A histidine on a surface loop of TrmO, the tRNA (N6-threonylcarbamoyladenosine(37)-N6)-methyltransferase from Chloroflexota, meets several residues of the starting nanobody's CDR3, and the site around it is built almost entirely of loops. All structures and binding effects described here come from computation, and none has been measured at the bench.

The target sequence is: MKKICYHPIGYVENEYPDPVAPNAMQDVESRIVLQPDLMDGLQGLTPGQYIMILFHLHRSQGYALLQHPRGDVSQPLRGVFALRSPHRPNPIGVSIVPLLAIEGNVLRVRGLDAINGTPVLDIKPAEEHEKAYTL

The starting nanobody, 116 residues long, is: QVQLVESGGGLVQPGGRLRLSCAASGFTFSIYSMQWYRQSPGTERELVAAISGDGSYTDYGDSVKGRFTISRDNAKTTVYLEMNSLKPEDTATYYCSAMNEYALYWGRGTQVTVSS

This is the structural model for those sequences.
């Protein structure tokens, strides 16, 4: 099977360089610092709307096909495709978050479930009601 | 830098015992669940044992239940696997892993060989 390669479109900045306890990021403001040459791609995004952020979980090394949900050993083992775990063959994370501001190539968002330095793969428009379908 | 270093593997006869250790550094040990996985050539990695961050929950693969015991010492940032009544089918490379919602780390593995 042929490898596919993506390049980051930007990186996450916030005050959390290391993994945190569950749900600790719900109220955290983060910046997505987009590569400057991609900045025109932000036309049409408006503060106040929701956006979907696809990102690479760069601290997820490898995967397990069976795992406890969110590492919670009290829960039964489940297959990785029945979970939203990033510890999967391609460690892609998804968050749907409110867009607070756009300042040049920097987007400010709240509740992005990603630590500082996380590579961002893509940004898509989203609706608030879709947030419940992400972790 | 995150490190997981397994030790305690070796060659042992059927019915024997071994104790594996995994020394962890470079991360906040107590917020990670810890696991032991094993893999034989030509197979997928399989879960052997798991323990929650505070040690309050454990889980075991069916083939090792009652024979293996996982424990952790958060002060020493170390997880252990006590292996009793070893069988030839327990022969594998044993890997330590650390997992939470953001990160998964693996050790390099330690070989356990159970043979006459």
């Amino acid at each position: 099977m042929k490898k596919i390669c993506y390049h980051p479109i930007g990186y996450v900045e916030n005050e959390y360089p290391d993994p945190v306890a569950p749900n600790a990021m719900q109220d955290v403001e983060s910046r997505i610092v987009l590569q400057p040459d991609l900045m025109d791609g932000l036309q049409g995004l408006t503060p106040g709307q929701y956006i979907m952020i696809l990102f690479h979980l760069h601290r997820s090394q490898g995967y397990a096909l069976l795992q406890h949900p969110r590492g919670d050993v009290s829960q039964p083992l489940r297959g990785v495709f029945a979970l939203r775990s990033p510890h999967r063959p391609n460690p892609i994370g998804v968050s749907i978050v409110p867009l607070l501001a756009i300042e040049g190539n920097v987007l400010r968002v709240r509740g992005l479930d990603a630590i500082n330095g996380t590579p961002v793969l893509d940004i898509k428009p989203a609706e608030e009601h879709e947030k419940a379908y992400t972790l | 830098q995150v490190q997981l270093v397994e030790s305690g593997g070796g060659l042992v006869q059927p019915g024997g015992r071994l104790r594996l250790s995994c020394a962890a550094s470079g991360f906040t040990f107590s917020i990670y669940s810890m696991q032991w996985y094993r893999q034989s050539p030509g197979t997928e990695r399989e879960l052997v044992a798991a323990i929650s961050g505070d040690g309050s929950y454990t889980d075991y693969g069916d083939s090792v239940k009652g024979r293996f015991t996982i424990s952790r010492d958060n002060a020493k940032t170390t997880v252990y696997l006590e292996m009793n009544s070893l069988k030839p089918e327990d022969t594998a490379t044993y890997y330590c892993s650390a997992m939470n919602e953001y990160a998964l780390y693996w050790g390099r593995g330690t070989q356990v060989t159970v043979s006459s």

Numbering runs sequentially along each chain and follows no antibody scheme. Every swap is in the binder, and each candidate is built on, and compared with, the best design so far, the incumbent.

The first candidate rewrites part of CDR2 with Y57W, T58I and D59N. Tyr57 lies against the target's Val73 and Ser74, Thr58 grazes Val73, and Asp59 hydrogen-bonds to target His68. The result is a large predicted loss. No reliable complex emerges, so the cause is unclear, though disturbing the Asp59 bond is one possibility.

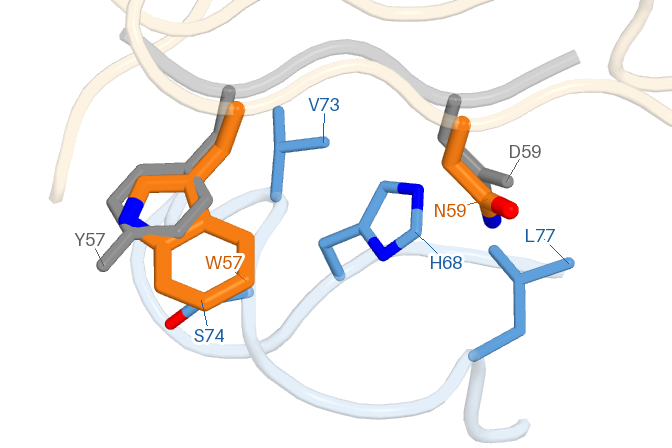
D59N and Y57W are shown near target His68, Val73 and Ser74, with old side chains gray, new ones orange and target residues blue. The close-ups each come from a single predicted structure, whose polar contacts are dashed; the description keeps to bonds found in a majority of the models.

Next come Y57H, E101Q and Y102F. Tyr57 has the contacts just described; in CDR3, Glu101 forms a salt bridge with target Arg70 but sits near the target's acidic Asp113, while Tyr102 hydrogen-bonds to Asp113 and touches Pro19, Val20 and Ile115. The trio is expected to enhance affinity and becomes the incumbent. His57 keeps the same partners, Gln101 makes only glancing contacts, and Phe102 gives up the hydrogen bond while adding target Met25 and Ala114. A better fit in this largely hydrophobic pocket, relief of charge repulsion, or both may be responsible.

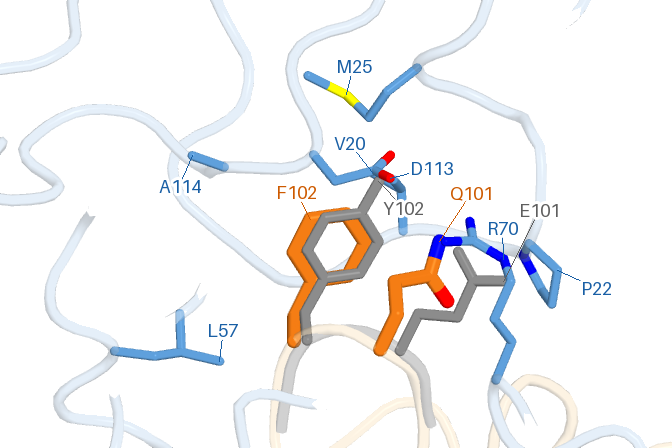
Y102F and E101Q appear among target Val20, Pro22, Met25, Arg70 and Asp113.

D59G and N100T alter the aspartate that bonds to target His68 and the asparagine whose backbone bonds to His87, the target histidine beside CDR3. Predicted affinity falls sharply, and the binder cannot be placed with confidence. Both candidates lacking Asp59 have behaved this way, which suggests it matters, but neither changes it alone.

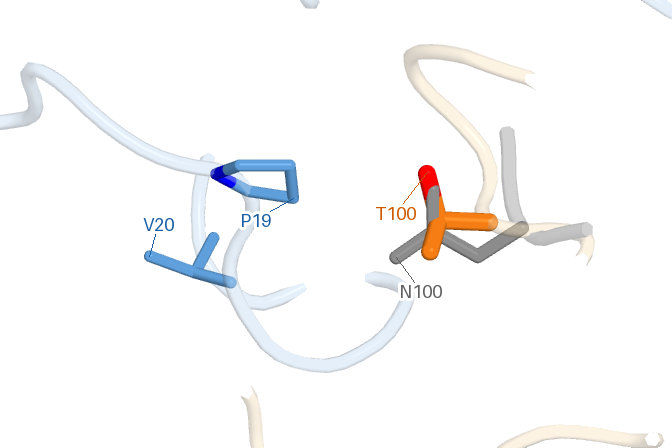
N100T is drawn beside target Pro19 and Val20.

Another candidate pairs A50G with Y105F. Ala50 in CDR2 rests on target Val73, and Tyr105 in CDR3 only brushes the target's Arg59 and Gln61. Together the swaps are expected to reduce affinity. Phe105 settles against Gln61, but Gly50 scarcely reaches Val73, and binder Ser52 loses its packing there too. Thinner coverage of that valine is a plausible cost.

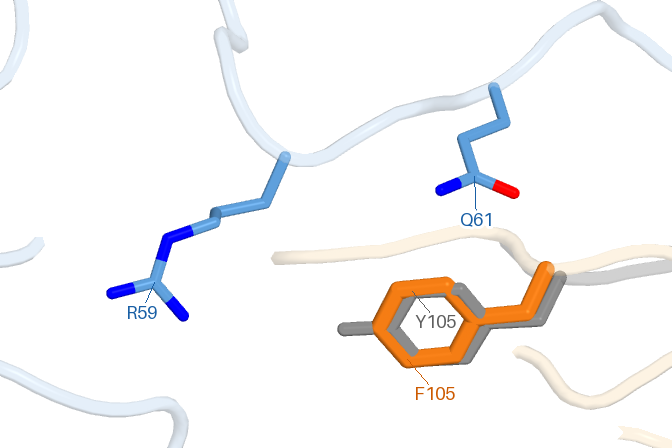
Y105F sits next to target Arg59 and Gln61.

F102A, A103V and L104I change three consecutive CDR3 residues. Phe102 fills its pocket, Ala103 contacts target Arg59 and His87, and Leu104 pairs its backbone with the target's Arg59 and Gln61 while leaning on Tyr63 and His87. This gives a predicted loss. The binder shifts: Ala102 and Val103 hardly touch the target, and Ile104 now makes a backbone bond to His87. Emptying the pocket may contribute, as may putting two β-branched residues into the loop.

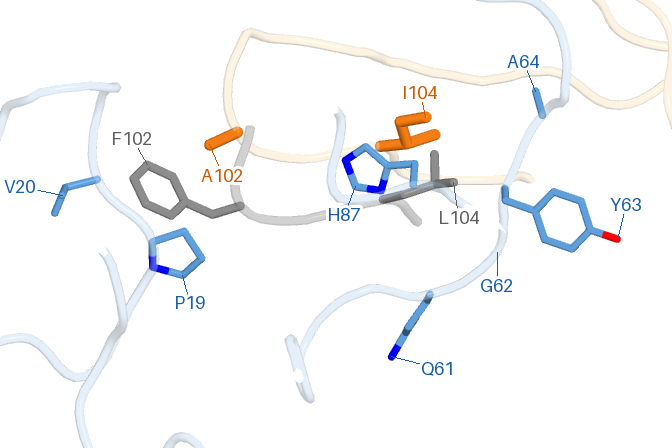
F102A and L104I are shown with target Pro19, Val20, Tyr63 and His87.

Y32F and L104F act on separate loops. Tyr32 in CDR1 by now only skims target Pro19, while Leu104 lies on target Tyr63 and His87. A predicted gain follows, and both swaps are carried forward. Phe32 packs against Pro19, and Phe104 extends the leucine's footprint to target Gly62 and Ala64. Binder Asn100 also picks up a hydrogen bond to the backbone of target Val20. Fuller nonpolar packing probably helps, though the two rings' contributions cannot be separated.

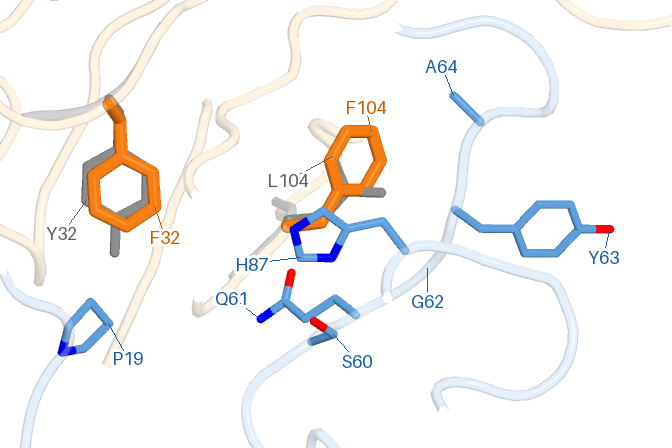
L104F and Y32F appear with target Pro19, Gly62, Tyr63, Ala64 and His87.

Q101P, on its own, replaces a glutamine that hovers near the target's Pro22, Arg70 and Asp113 without firm contact. It is expected to enhance affinity and joins the incumbent. Pro101 nestles against Pro22 and Arg70, and binder Ser33 gains packing and a hydrogen bond to the backbone of target Gly71, although a few hydrogen bonds elsewhere disappear. Proline restricts its own backbone, so it may hold CDR3 in a shape that suits the site.

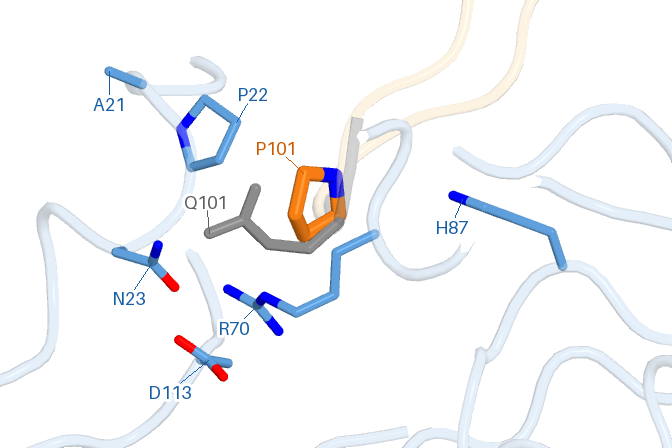
Q101P is surrounded by target Pro22, Arg70, His87 and Asp113.

P101M then puts a long, flexible side chain where the proline meets target Pro22 and Arg70. The outcome is a predicted loss. Met101 reaches Arg70 and Asp113 but leaves Pro22, and binder Ser33 lets go of target Gly71. Hydrophobicity alone seems a poor substitute for the ring.

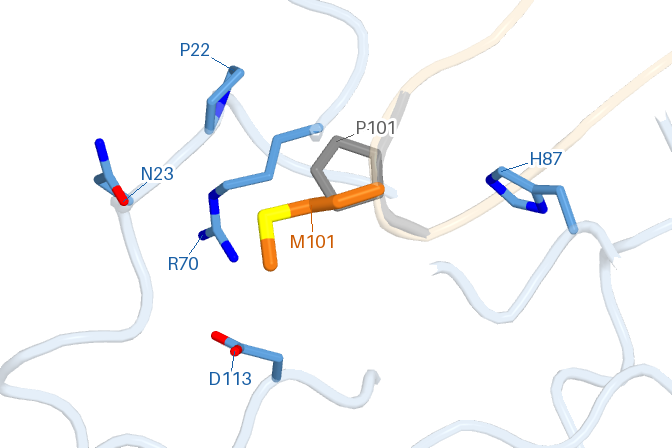
P101M is shown against target Pro22, Arg70 and Asp113.

A50V, A103Q and Y105D change residues that lie against the target's Val73, Arg59 and Gln61, respectively. The combination is expected to reduce affinity greatly. There is no trustworthy model of the complex to inspect, so crowding at the two alanine sites and loss of the tyrosine's packing remain guesses.

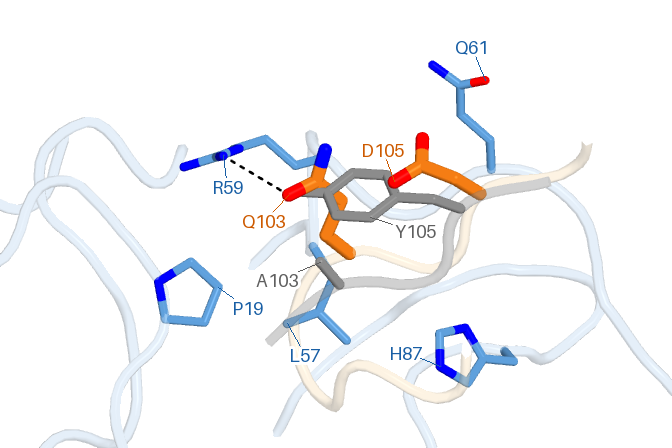
A103Q and Y105D are drawn near target Arg59, Gln61 and His87.

N100S shortens the asparagine whose side chain bonds to the backbone of target Val20 and whose own backbone bonds to His87. It brings a predicted loss. Ser100 retains the His87 bond but not the one to Val20, and binder Ala103 loses its hold on target Arg59 and His87. Asparagine's extra reach probably helps brace the loop between these parts of the site.

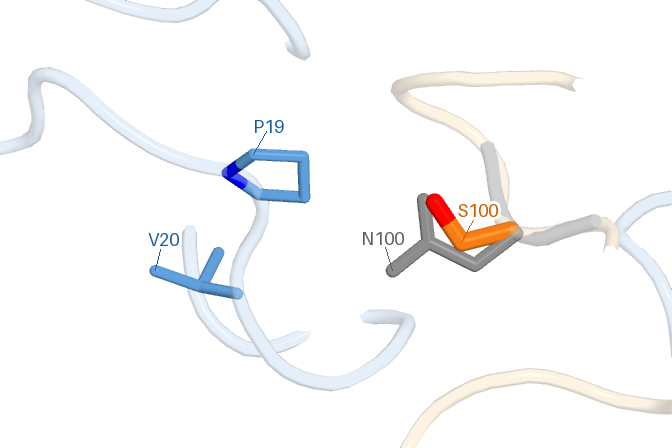
N100S lies beside target Pro19 and Val20.

In the candidate carrying I31L and F104D, the outgoing isoleucine touches target Val20 and Ala21, and the phenylalanine covers target Gly62, Tyr63, Ala64 and His87. The predicted loss is large. Leu31 keeps the same partners, which points suspicion at Asp104. It makes several new hydrogen bonds, including to target Ser60 and His87, but abandons Tyr63 and Ala64. Those bonds may not repay the lost ring packing and the cost of stripping water from a carboxylate.

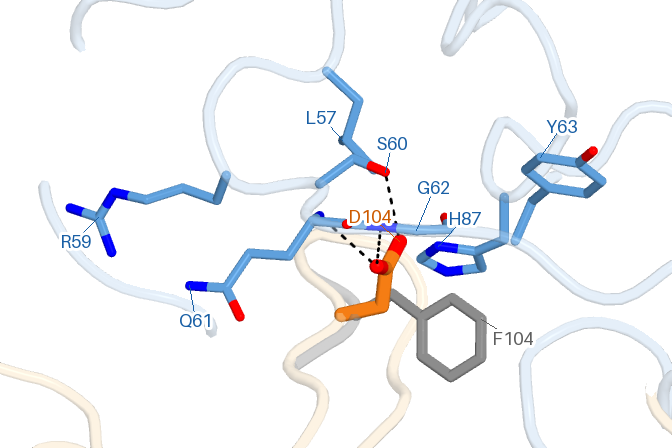
F104D is shown among target Ser60, Gln61, Gly62, Tyr63 and His87.

S33T, P101L and F104L arrive together, replacing the serine on target Gly71, the proline on Pro22 and Arg70, and the ring spanning Gly62 to Ala64. They are expected to reduce affinity. Thr33 keeps the hydrogen bond without the packing, Leu101 moves onto target Asp113, and Leu104 no longer covers Gly62 or Ala64. Lost packing at any of the three could account for it.

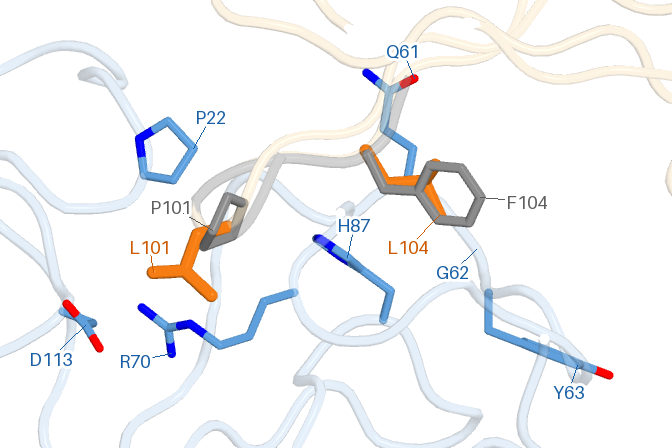
F104L and P101L appear with target Pro22, Tyr63, Arg70, His87 and Asp113.

I51W and F102V combine a CDR2 residue that merely grazes target Val73 with the phenylalanine in the hydrophobic pocket. A large predicted loss results. Trp51 remains peripheral, whereas Val102 holds only target Pro19 and Asp113, giving up Val20, Met25, Ala114 and Ile115. An underfilled pocket is the likely problem, though the tryptophan could also strain the nanobody itself.

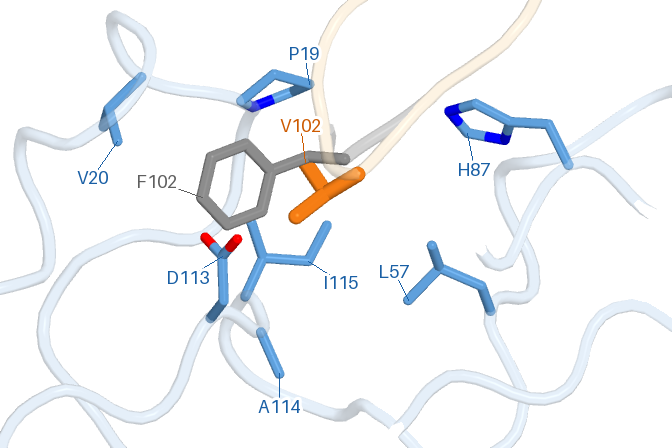
F102V is drawn with target Pro19, Val20, Asp113, Ala114 and Ile115.

I51V trims that same isoleucine at the edge of target Val73. Predicted affinity is essentially unchanged, and the incumbent stays. Valine is just as marginal a contact, consistent with this position contributing little directly.

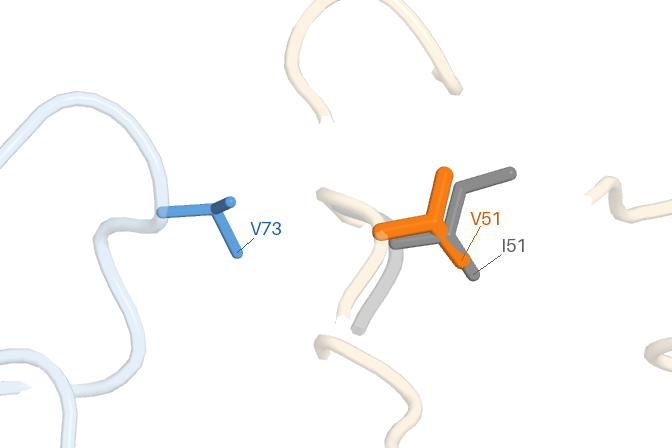
I51V is shown near target Val73.

P101D, F102W and F104L replace the proline against target Pro22 and Arg70, the pocket phenylalanine, and the ring over target Tyr63. This set is expected to reduce affinity substantially. Asp101 forms a salt bridge with Arg70 and Trp102 bonds to the backbone of target Asp113, yet their packing on the target's Pro22 and Ala114 is gone, and Leu104 again misses Gly62 and Ala64. New polar contacts apparently do not make up for a poorer fit.

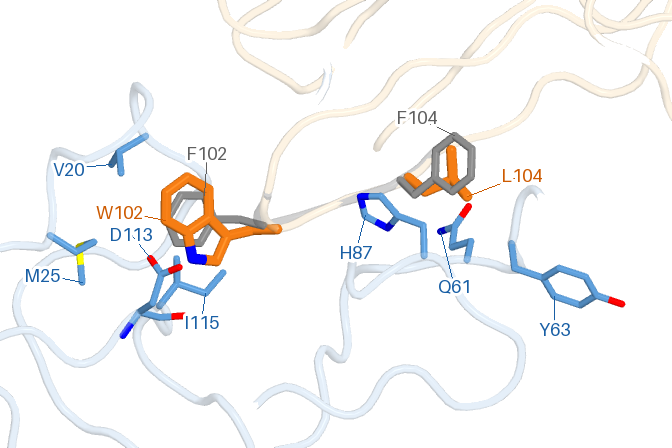
F102W and F104L appear among target Val20, Met25, Tyr63, His87 and Asp113.

P101R introduces a positive charge where the proline touches target Pro22 and Arg70. This single swap produces a large predicted loss. Arg101 pairs with target Asp113 but also lies close to the like-charged Arg70, and binder Ser33 detaches from target Gly71. With opposite charges flanking the position, either sign risks repulsion, and losing proline's rigidity probably adds to the penalty.

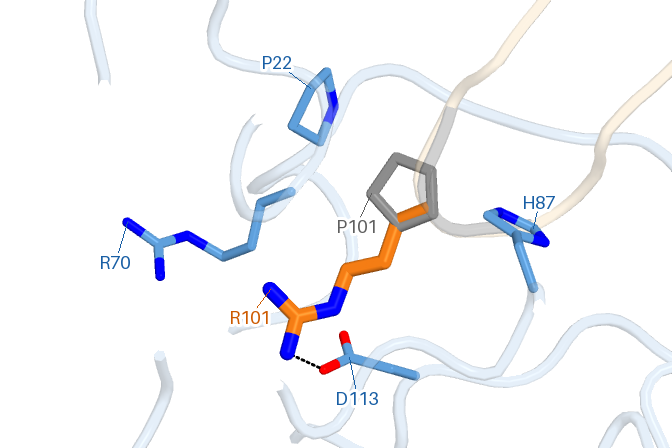
P101R is shown with target Pro22, Arg70, His87 and Asp113.

F32Y, P101N and F104Y add hydroxyls to the rings lying on target Pro19 and Tyr63, and replace the proline on Pro22 and Arg70 with an amide. They are expected to reduce affinity markedly. Tyr104 preserves most of its predecessor's contacts, but Tyr32 and Asn101 only skim the target, and binder Ser33 again loses Gly71. The loosening at 32 and 101 seems the likelier cause, although no swap is isolated.

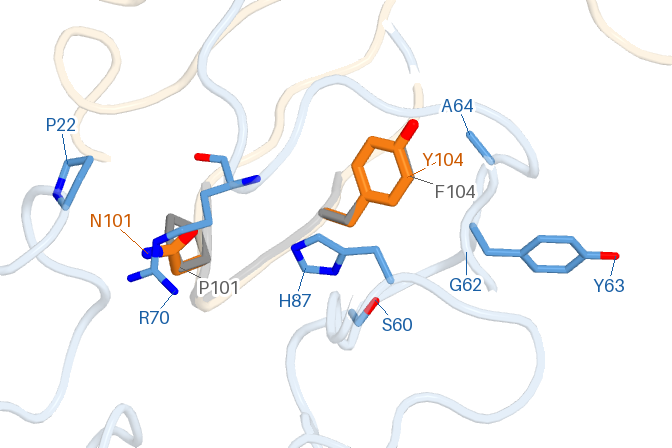
F104Y and P101N are drawn near target Pro22, Ser60, Tyr63, Arg70 and His87.

The best design overall is the incumbent carrying Y32F, Y57H, E101P (by way of glutamine), Y102F and L104F. It shows a large predicted gain over the start, and its interface is modelled with confidence.

Its sequence is: QVQLVESGGGLVQPGGRLRLSCAASGFTFSIFSMQWYRQSPGTERELVAAISGDGSHTDYGDSVKGRFTISRDNAKTTVYLEMNSLKPEDTATYYCSAMNPFAFYWGRGTQVTVSS

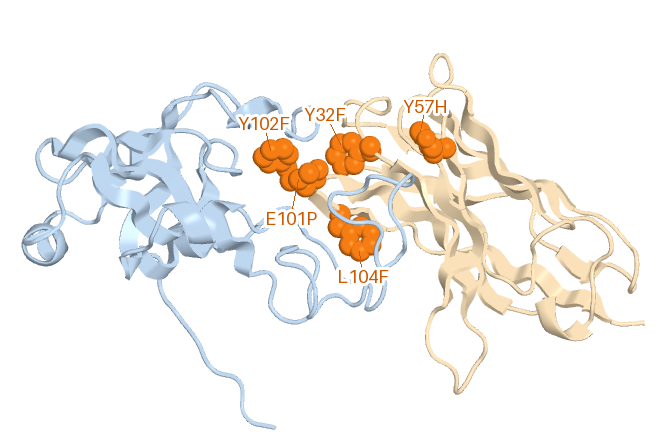
The whole final complex has the target in pale blue and the binder in pale orange, with side chains that differ from the start as orange spheres.

Against this target, the predictions favor a closely packed CDR3. They prefer asparagine at 100 to link the target's Val20 and His87, proline at 101 against Pro22 and Arg70, phenylalanine at 102 in the pocket lined by Val20, Met25 and Ile115, and phenylalanine at 104 across Gly62 to Ala64 and His87, with its backbone paired to Arg59 and Gln61. Single swaps support the choices at 100 and 101, while those at 102 and 104 rest on combined swaps and their contacts.

More tentatively, the predictions favor binder Phe32 on target Pro19, Ser33 on Gly71, Ala50 on Val73 and Asp59 on His68, with a small residue at 103; position 51 accepts isoleucine or valine. They argue against shrinking either CDR3 phenylalanine, placing a charge at 101 or 104, or trading snug packing for extra hydrogen bonds and salt bridges.